# Side-chain replacements in a minibinder against a bacterial DUF2442 domain-containing protein

Target, a bacterial DUF2442 domain-containing protein: MVTGTKQRIEKMKVKRYKIQHSIDEYTFPKEAYIHDVTFDEKYMHVELTDERVISIPLMWIPTLYNAPGENRRKFEISQDRRMIIWDPEKSGINDEINVVDYLGPTRADAETGSVVYTPYAAGKQVAEAKTKKKKN

Starting minibinder: MTPAEQKWEEAMAQGEQLLREAEHAGPRRRPSGLRRAGRQAKHALRLAEDLPPRFRRRAERFARLPQ

Backbone model:
Amino acid sequence: MVTGTKQRIEKMKVKRYKIQHSIDEYTFPKEAYIHDVTFDEKYMHVELTDERVISIPLMWIPTLYNAPGENRRKFEISQDRRMIIWDPEKSGINDEINVVDYLGPTRADAETGSVVYTPYAAGKQVAEAKTKKKKN
Amino acid sequence: MTPAEQKWEEAMAQGEQLLREAEHAGPRRRPSGLRRAGRQAKHALRLAEDLPPRFRRRAERFARLPQ
């Protein structure tokens, strides 16, 4: 089946040849280190040293969402550049954000029931607490 | 109670709450909770600098609790 496999691959390559770049020309994510942090009305934008930008909704982070905008800007970046830290003395906010927590797959509360993965664009869905573990 | 003493009391109450929550948190959340309690303790110590010594002593005892 070596010849058949080649033909299938060549069929796929014909459709993909419009891309015209080898995988070696692509850049992929590196370790996540914070370069800078900025804010607008809805988002915290975390720029990473590999040039990615993560935009995190402020409404996800109650301490930031409920704080004055000038206080949000009074952050410090941790020495290892993995966390954004708000000191309550300087900002009135006592919180920290580890950037890696916002780069991985979605998480669900392990204690509240089944895990539901939804696309972000699909909106918010609350998992039904039907404890399928009990039913098996 | 003066406004400065009230601000210190609120900071101490928040720090004590953070520490209790961290002590009951799972291993994944405990380190972050302890760091937040530590920042609150430092804040309370700073507020106590302008208050009678008993306020600093109480904040220092809180800051020394196991973390």
């Amino acid at each position: 089946m070596v010849t058949g496999t080649k033909q299938r691959i060549e069929k796929m390559k014909v459709k993909r040849y419009k891309i015209q770049h080898s995988i070696d020309e692509y850049t992929f994510p590196k370790e996540a280190y914070i370069h800078d942090v900025t804010f607008d009305e809805k988002y915290m934008h975390v720029e990473l040293t590999d040039e990615r930008v993560i935009s995190i909704p402020l409404m996800w982070i109650p301490t930031l969402y409920n704080a004055p905008g000038e206080n949000r800007r009074k952050f410090e970046i941790s020495q290892d550049r993995r966390m954004i830290i708000w000191d309550p003395e300087k900002s009135g906010i006592n919180d920290e954000i580890n950037v890696v927590d916002y780069l991985g797959p979605t998480r669900a509360d392990a204690e509240t029931g089944s895990v539901v993965y939804t696309p972000y664009a699909a909106g918010k869905q609350v998992a039904e607490a039907k404890t399928k573990k009990k039913k098996n | 109670m003066t406004p400065a003493e009230q601000k210190w009391e609120e900071a101490m109450a928040q720090g004590e709450q953070l520490l209790r929550e961290a002590e009951h948190a799972g291993p994944r959340r405990r380190p972050s909770g302890l760091r937040r309690a530590g920042r609150q303790a430092k804040h309370a110590l700073r507020l106590a600098e302008d208050l009678p010594p008993r306020f600093r002593r109480r904040a220092e005892r809180f800051a020394r609790l196991p973390q």

All structures and binding effects described here came from computational prediction, not from laboratory measurement.

## L18H

The L18H mutant had a much lower predicted affinity than the starting design, which remained the running best. Leu18, in the binder's first helix, had only grazed Asn94 in a target loop, yet with histidine the binder could not be placed reliably. So slight a contact did not explain the loss, although the position may need a nonpolar side chain.

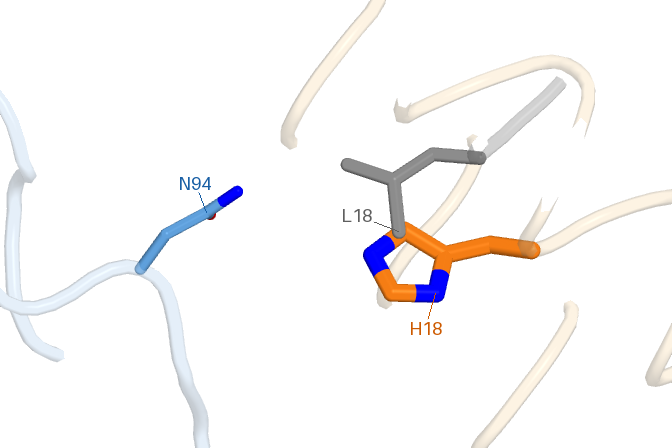
L18H beside target Asn94, with the old side chain in gray, the new one in orange and target residues in blue. Dashes in these pictures mark polar contacts in a single prediction; the text follows the consensus of the predictions, so the two can differ.

## R35H

Predicted affinity was far lower with R35H, and the replacement was dropped. Arg35, in the binder's second helix, had rested against Glu96 of a target strand and formed a salt bridge with it. The mutant had no dependable binding mode, plausibly because histidine is too short and too rarely charged to take over that pairing.

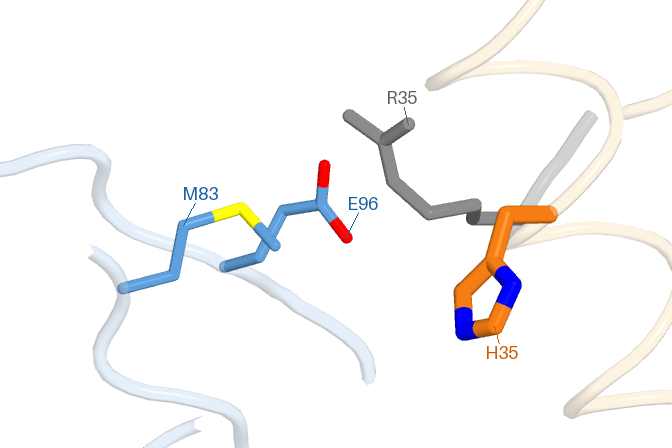
R35H, overlaid on the earlier design's pose, with target Met83 and Glu96.

## R36Y/R46Y

Combining R36Y and R46Y gave a much lower predicted affinity, and neither was kept. In the second helix, binder Arg36 had formed a salt bridge with target Asp95 while contacting Asn94 and making a backbone hydrogen bond with it. Binder Arg46 had lain against target Glu89 in another salt bridge. Uncharged tyrosines could supply neither ion pair, and the mutant's placement was uncertain, but the loss could not be divided between the sites.

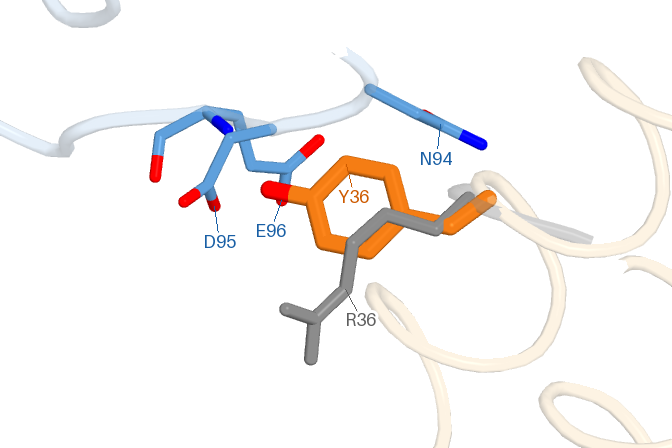
R36Y, overlaid on the earlier design's pose, with target Asn94, Asp95 and Glu96.

## R35K

R35K left predicted affinity far below that of the starting design and was discarded. Although lysine preserved the positive charge with which binder Arg35 had engaged target Glu96, no credible complex emerged. Together with R35H, this suggested that the site depends on arginine's reach or on its flat guanidinium group, which can donate paired hydrogen bonds to a carboxylate.

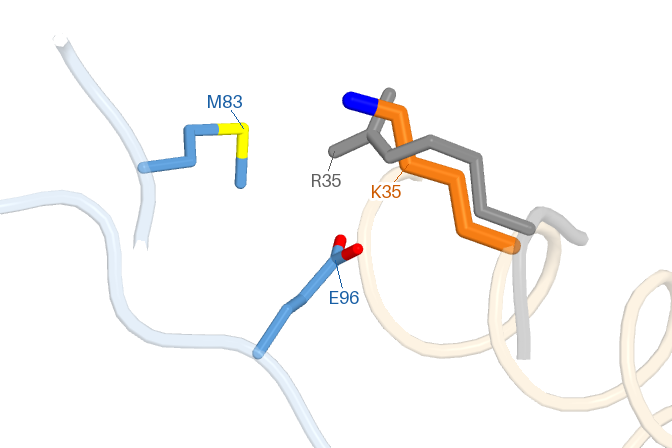
R35K with target Met83 and Glu96.

## H43F

With H43F, predicted affinity was higher, and the mutant became the running best. Binder His43, in the second helix, had sat against Pro88 and Glu89 in a helical stretch of the target, and Phe43 kept the same partners. The gain may therefore reflect better matched chemistry, since a nonpolar aromatic face suits both a proline ring and the aliphatic part of a glutamate.

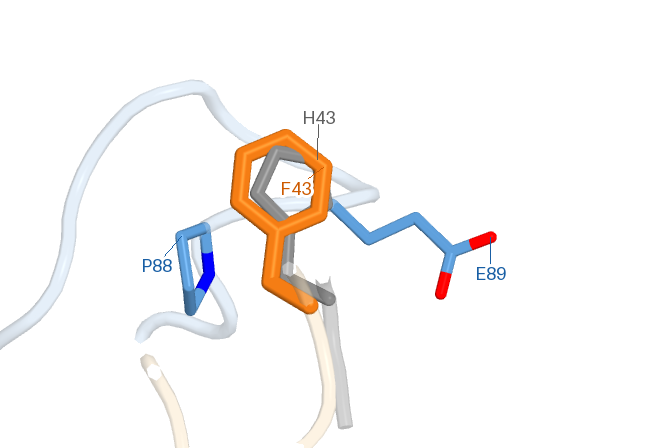
H43F with target Pro88 and Glu89.

## E10A/L18F

The E10A/L18F mutant had a higher predicted affinity than the running best, and both replacements were carried forward. Binder position 10, in the first helix, had no persistent target contact as either glutamate or alanine. At position 18, phenylalanine lay firmly against target Asn94, which leucine had only brushed. This fuller contact was the more evident explanation, though removing a negative charge might also have helped against an acidic site.

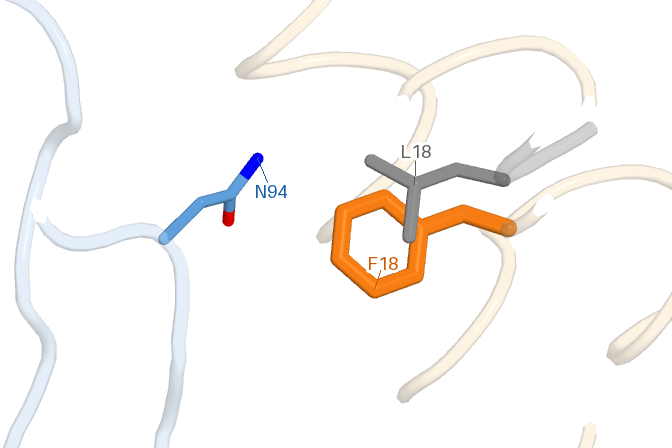
L18F with target Asn94.

## R28H/R36K

Predicted affinity was higher for R28H/R36K, which became the running best. Binder Arg28, in a loop, had been near the like-charged target Arg107 in the starting design but formed a salt bridge with target Asp101 in the design from which this mutant was made. His28 had no lasting partner. Binder Lys36 retained the backbone hydrogen bond with target Asn94 and the salt bridge with Asp95, and also settled against Asp95. That closer fit may have contributed, but the replacements were not tested separately.

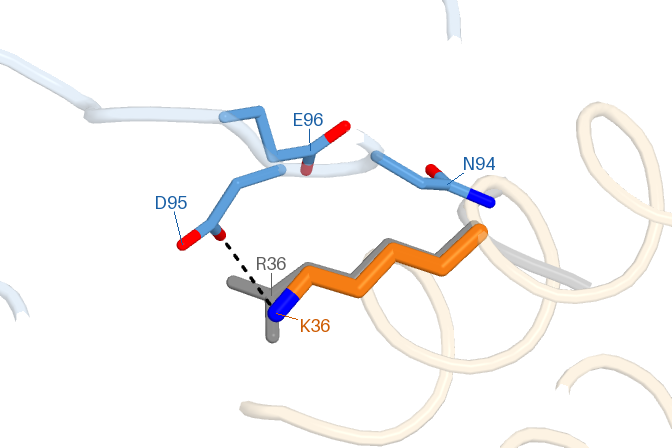
R36K with target Asn94, Asp95 and Glu96.

## R29K/K36R

R29K/K36R had a lower predicted affinity and was not retained. Binder Arg29, in the second helix, had made no consistent target contact, whereas Lys29 came near target Arg107, a potentially repulsive arrangement. Restoring arginine at binder position 36 kept the bonds with target Asn94 and Asp95 but gave up the snug fit against Asp95. The result was compatible with a preference for Lys36, although either replacement could have been responsible.

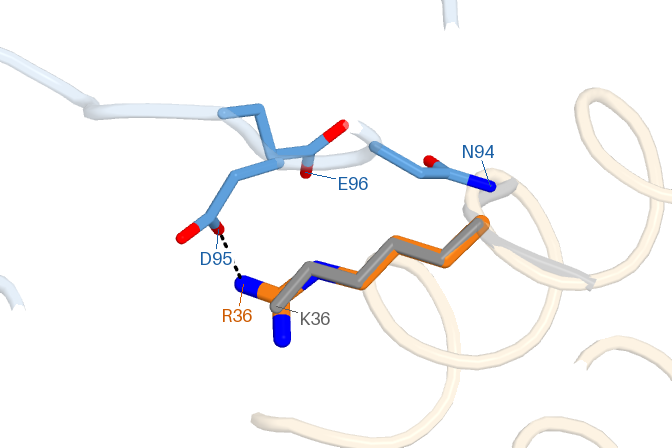
K36R with target Asn94, Asp95 and Glu96.

## F18W/F43L

For F18W/F43L, predicted affinity was lower, so both phenylalanines stayed. Despite its larger ring system, binder Trp18 made only marginal contact with target Asn94. Binder Leu43 still met target Glu89 but no longer covered Pro88. The binder also shifted on the target, bringing its Lys36 against Asn94 and its Lys42 into a salt bridge with Asp87. These new interactions apparently did not compensate for the poorer fit at the replaced positions.

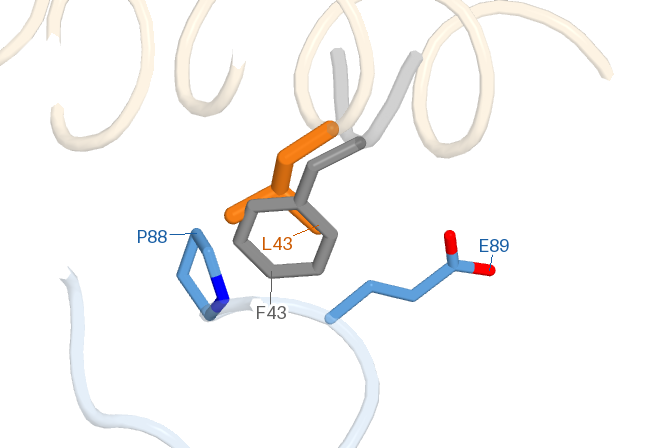
F43L with target Pro88 and Glu89.

## F18L/Q40E

The pair F18L/Q40E gave a lower predicted affinity than the running best and was set aside. Returning to leucine at binder position 18 reduced the contact with target Asn94 to a light touch. In the second helix, binder Glu40 kept the hydrogen bond that Gln40 had made to Asn94 and added close contact with it. The loss could have come from removing the aromatic ring, from adding a negative charge near the target's acidic residues, or from both.

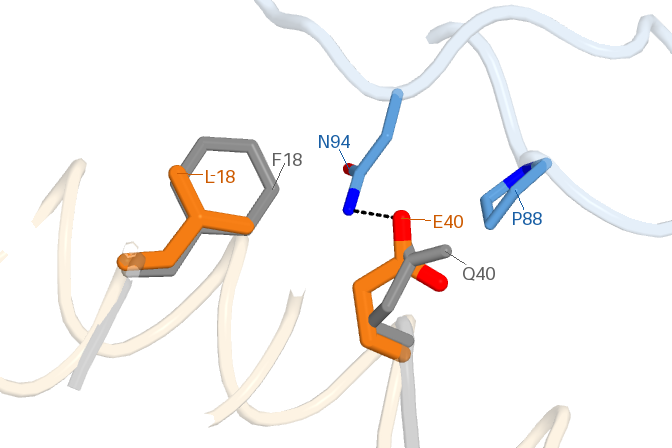
Q40E and F18L with target Pro88 and Asn94.

## K36H/F43L

Predicted affinity was much lower with K36H/F43L, and the running best was unchanged. The replacements removed the binder lysine paired with target Asp95 and the ring covering target Pro88 and Glu89, leaving no trustworthy binding mode. Because an earlier mutant with Leu43 had still docked, suspicion fell mainly on the short, largely neutral His36, although the two mutants also differed at position 18.

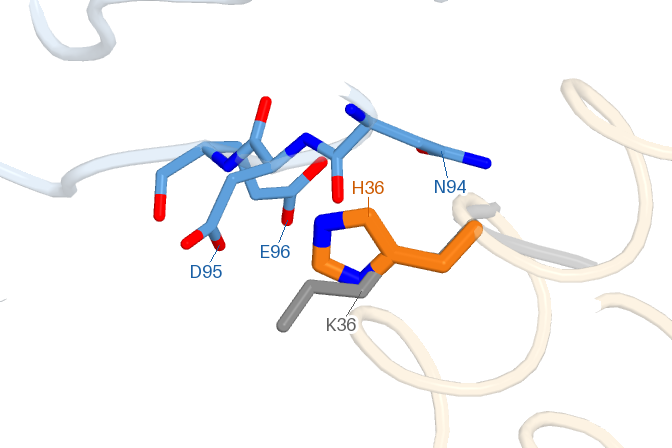
K36H, overlaid on the earlier design's pose, with target Asn94, Asp95 and Glu96.

## K36N

K36N alone brought a far lower predicted affinity and was rejected. Binder Lys36 had combined a salt bridge and close contact with target Asp95 with a backbone hydrogen bond to Asn94, whereas the mutant could not be positioned with any certainty. Asparagine can form hydrogen bonds but is short and neutral, which suggested that this position needs the length and positive charge shared by lysine and arginine.

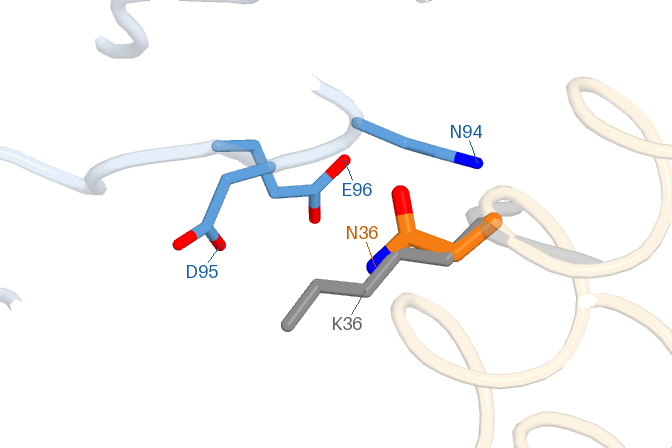
K36N, overlaid on the earlier design's pose, with target Asn94, Asp95 and Glu96.

## K36H/R39M

The K36H/R39M mutant was much lower in predicted affinity and was not pursued. Binder Arg39, in the second helix, had lain across target Ile85 and Pro88, hydrogen-bonded to Asn94 and formed a salt bridge with Glu96. Methionine could imitate its nonpolar stem but not its charged tip. No reliable complex was obtained, but since the pairing of binder Lys36 with target Asp95 was removed too, the cost of R39M itself was unknown.

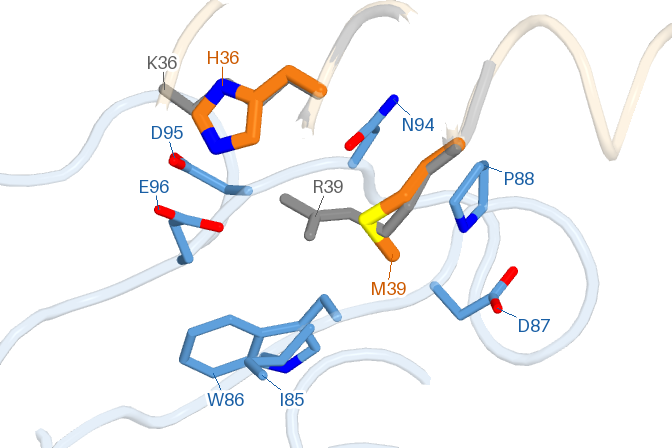
R39M and K36H, overlaid on the earlier design's pose, with target Ile85, Pro88 and Asn94 to Glu96 among the residues drawn.

## K36Y/R39Q

With K36Y/R39Q, predicted affinity was far lower, and neither replacement was kept. Binder Lys36 and Arg39 had paired with the adjacent target residues Asp95 and Glu96. Tyrosine and glutamine both offered hydrogen-bonding groups, yet the mutant's binding mode was unresolved. The likely inference was that neutral polar side chains could not stand in for both charges on this acidic strand.

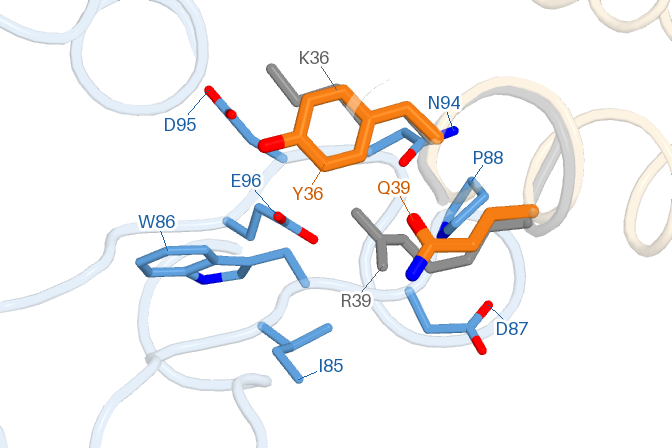
K36Y and R39Q, overlaid on the earlier design's pose, with target Ile85, Pro88 and Asn94 to Glu96 among the residues drawn.

## Q40F

Q40F resulted in a much lower predicted affinity, so glutamine was retained. Binder Gln40 had hydrogen-bonded to target Asn94, and with phenylalanine there the complex could not be modelled convincingly. The ring cannot make that bond and may also have been too bulky. Glutamate, which is polar and similar in shape to glutamine, had earlier preserved the bond.

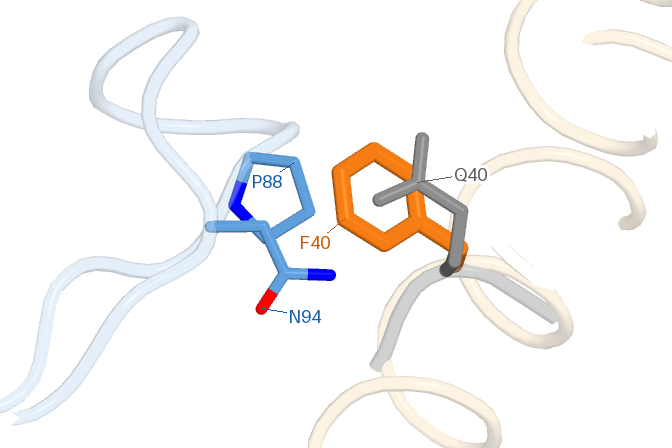
Q40F, overlaid on the earlier design's pose, with target Pro88 and Asn94.

## R35I/K36L

Predicted affinity for R35I/K36L was far lower than for the running best, and the mutant was dropped. Hydrophobic side chains took the place of the binder residues that had formed salt bridges with target Glu96 and Asp95, and no well-defined complex remained. They would probably have left both carboxylates without partners, in keeping with the large losses from single replacements at these positions.

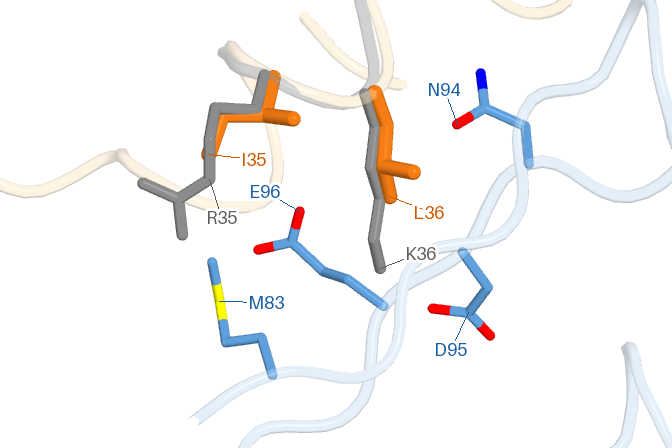
K36L and R35I, overlaid on the earlier design's pose, with target Met83, Asn94, Asp95 and Glu96.

## F18N

The F18N mutant had a much lower predicted affinity and was not adopted. Binder Asn18 made a hydrogen bond to target Asn94 in place of the ring's contact. Meanwhile, binder Gln40 lost its own hydrogen bond to Asn94 and instead leaned on that residue and Pro88. The new bond thus came with the loss of an existing one. As with L18H, a polar side chain seemed ill suited to position 18.

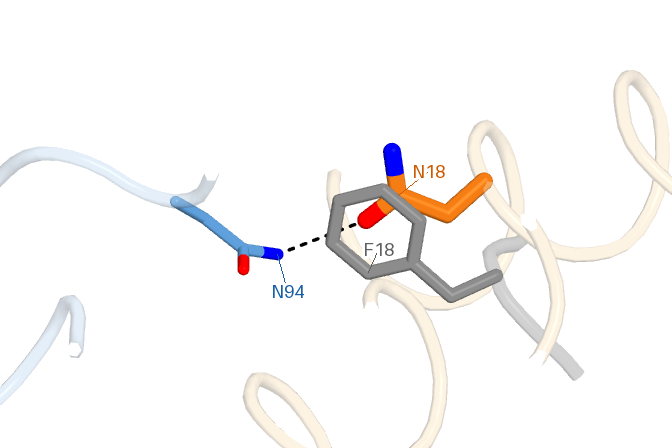
F18N with target Asn94.

## S32H/R39Q

S32H/R39Q gave a far lower predicted affinity, leaving the running best in place. Both binder residues had engaged target Glu96, Ser32 through a hydrogen bond from the second helix and Arg39 through a salt bridge. The mutant had no reliable placement. Histidine may have crowded the space suited to serine, and glutamine lacked arginine's charge and reach, but their effects could not be separated.

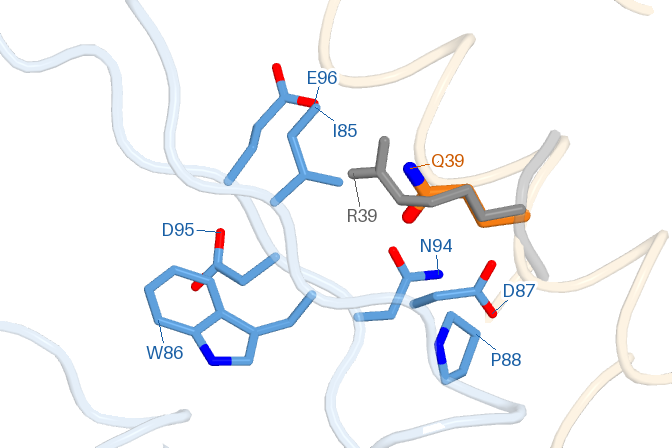
R39Q, overlaid on the earlier design's pose, with target Ile85, Pro88 and Asn94 to Glu96 among the residues drawn.

## R46Q

With R46Q, predicted affinity was much lower, and arginine was kept. Binder Gln46 still lay against target Glu89, but a hydrogen bond took the place of the salt bridge. Because the contact survived and nothing else was replaced, the result pointed to the positive charge as the important feature at this position.

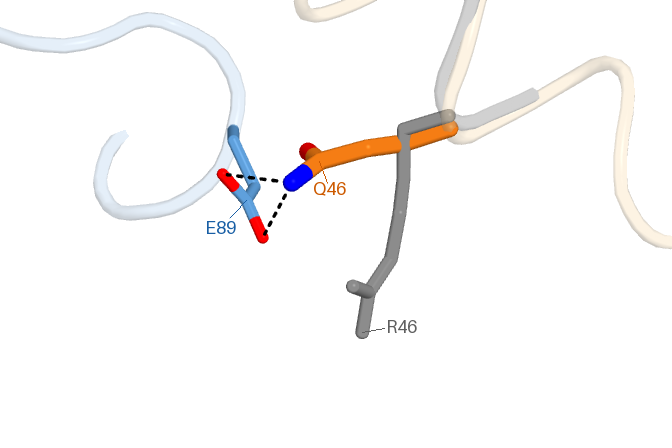
R46Q with target Glu89.

## Final design

The best design overall carried E10A/L18F/R28H/R36K/H43F. Its predicted affinity was far higher than that of the starting design, and its interface was modelled with confidence.

Final minibinder: MTPAEQKWEAAMAQGEQFLREAEHAGPHRRPSGLRKAGRQAKFALRLAEDLPPRFRRRAERFARLPQ

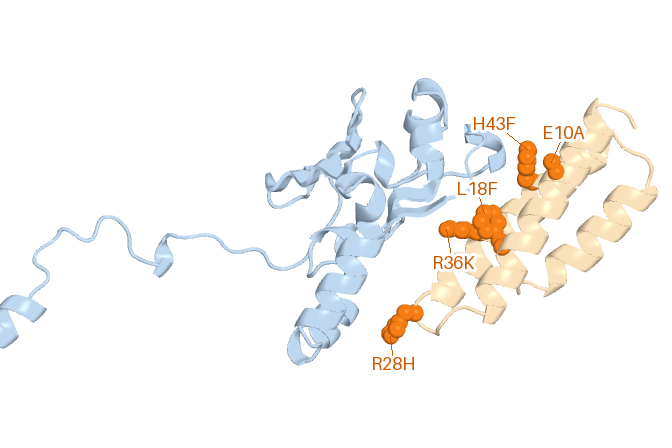
The final complex, with the target in pale blue, the binder in pale orange and the side chains that differ from the start as orange spheres.

## What the predictions favored against this target

The predictions favored a binder helix presenting long, positively charged side chains to the target's acidic residues: Arg35 and Arg39 to Glu96, Lys36 to Asp95, and Arg46 to Glu89. Even lysine was a poor substitute at position 35, whereas position 36 accepted either basic residue, with lysine possibly fitting better. Arg39 also reached target Ile85, Pro88 and Asn94, but it was never replaced alone.

Around these charges, the preferred binder residues were Phe43 over target Pro88 and Glu89, and Phe18 against target Asn94. Polar side chains completed the interface, with binder Gln40 hydrogen-bonding to Asn94 and Ser32 to Glu96, although Ser32 was likewise never tested alone. Binder Ala10 and His28 made no persistent target contact, and their individual value was not established.

The predictions argued against neutralizing the salt-bridging positions, placing histidine or asparagine at position 18, or putting a bulky nonpolar ring at position 40. Mutants that exchanged the phenylalanines for leucine or tryptophan also had lower predicted affinity, though each carried more than one replacement.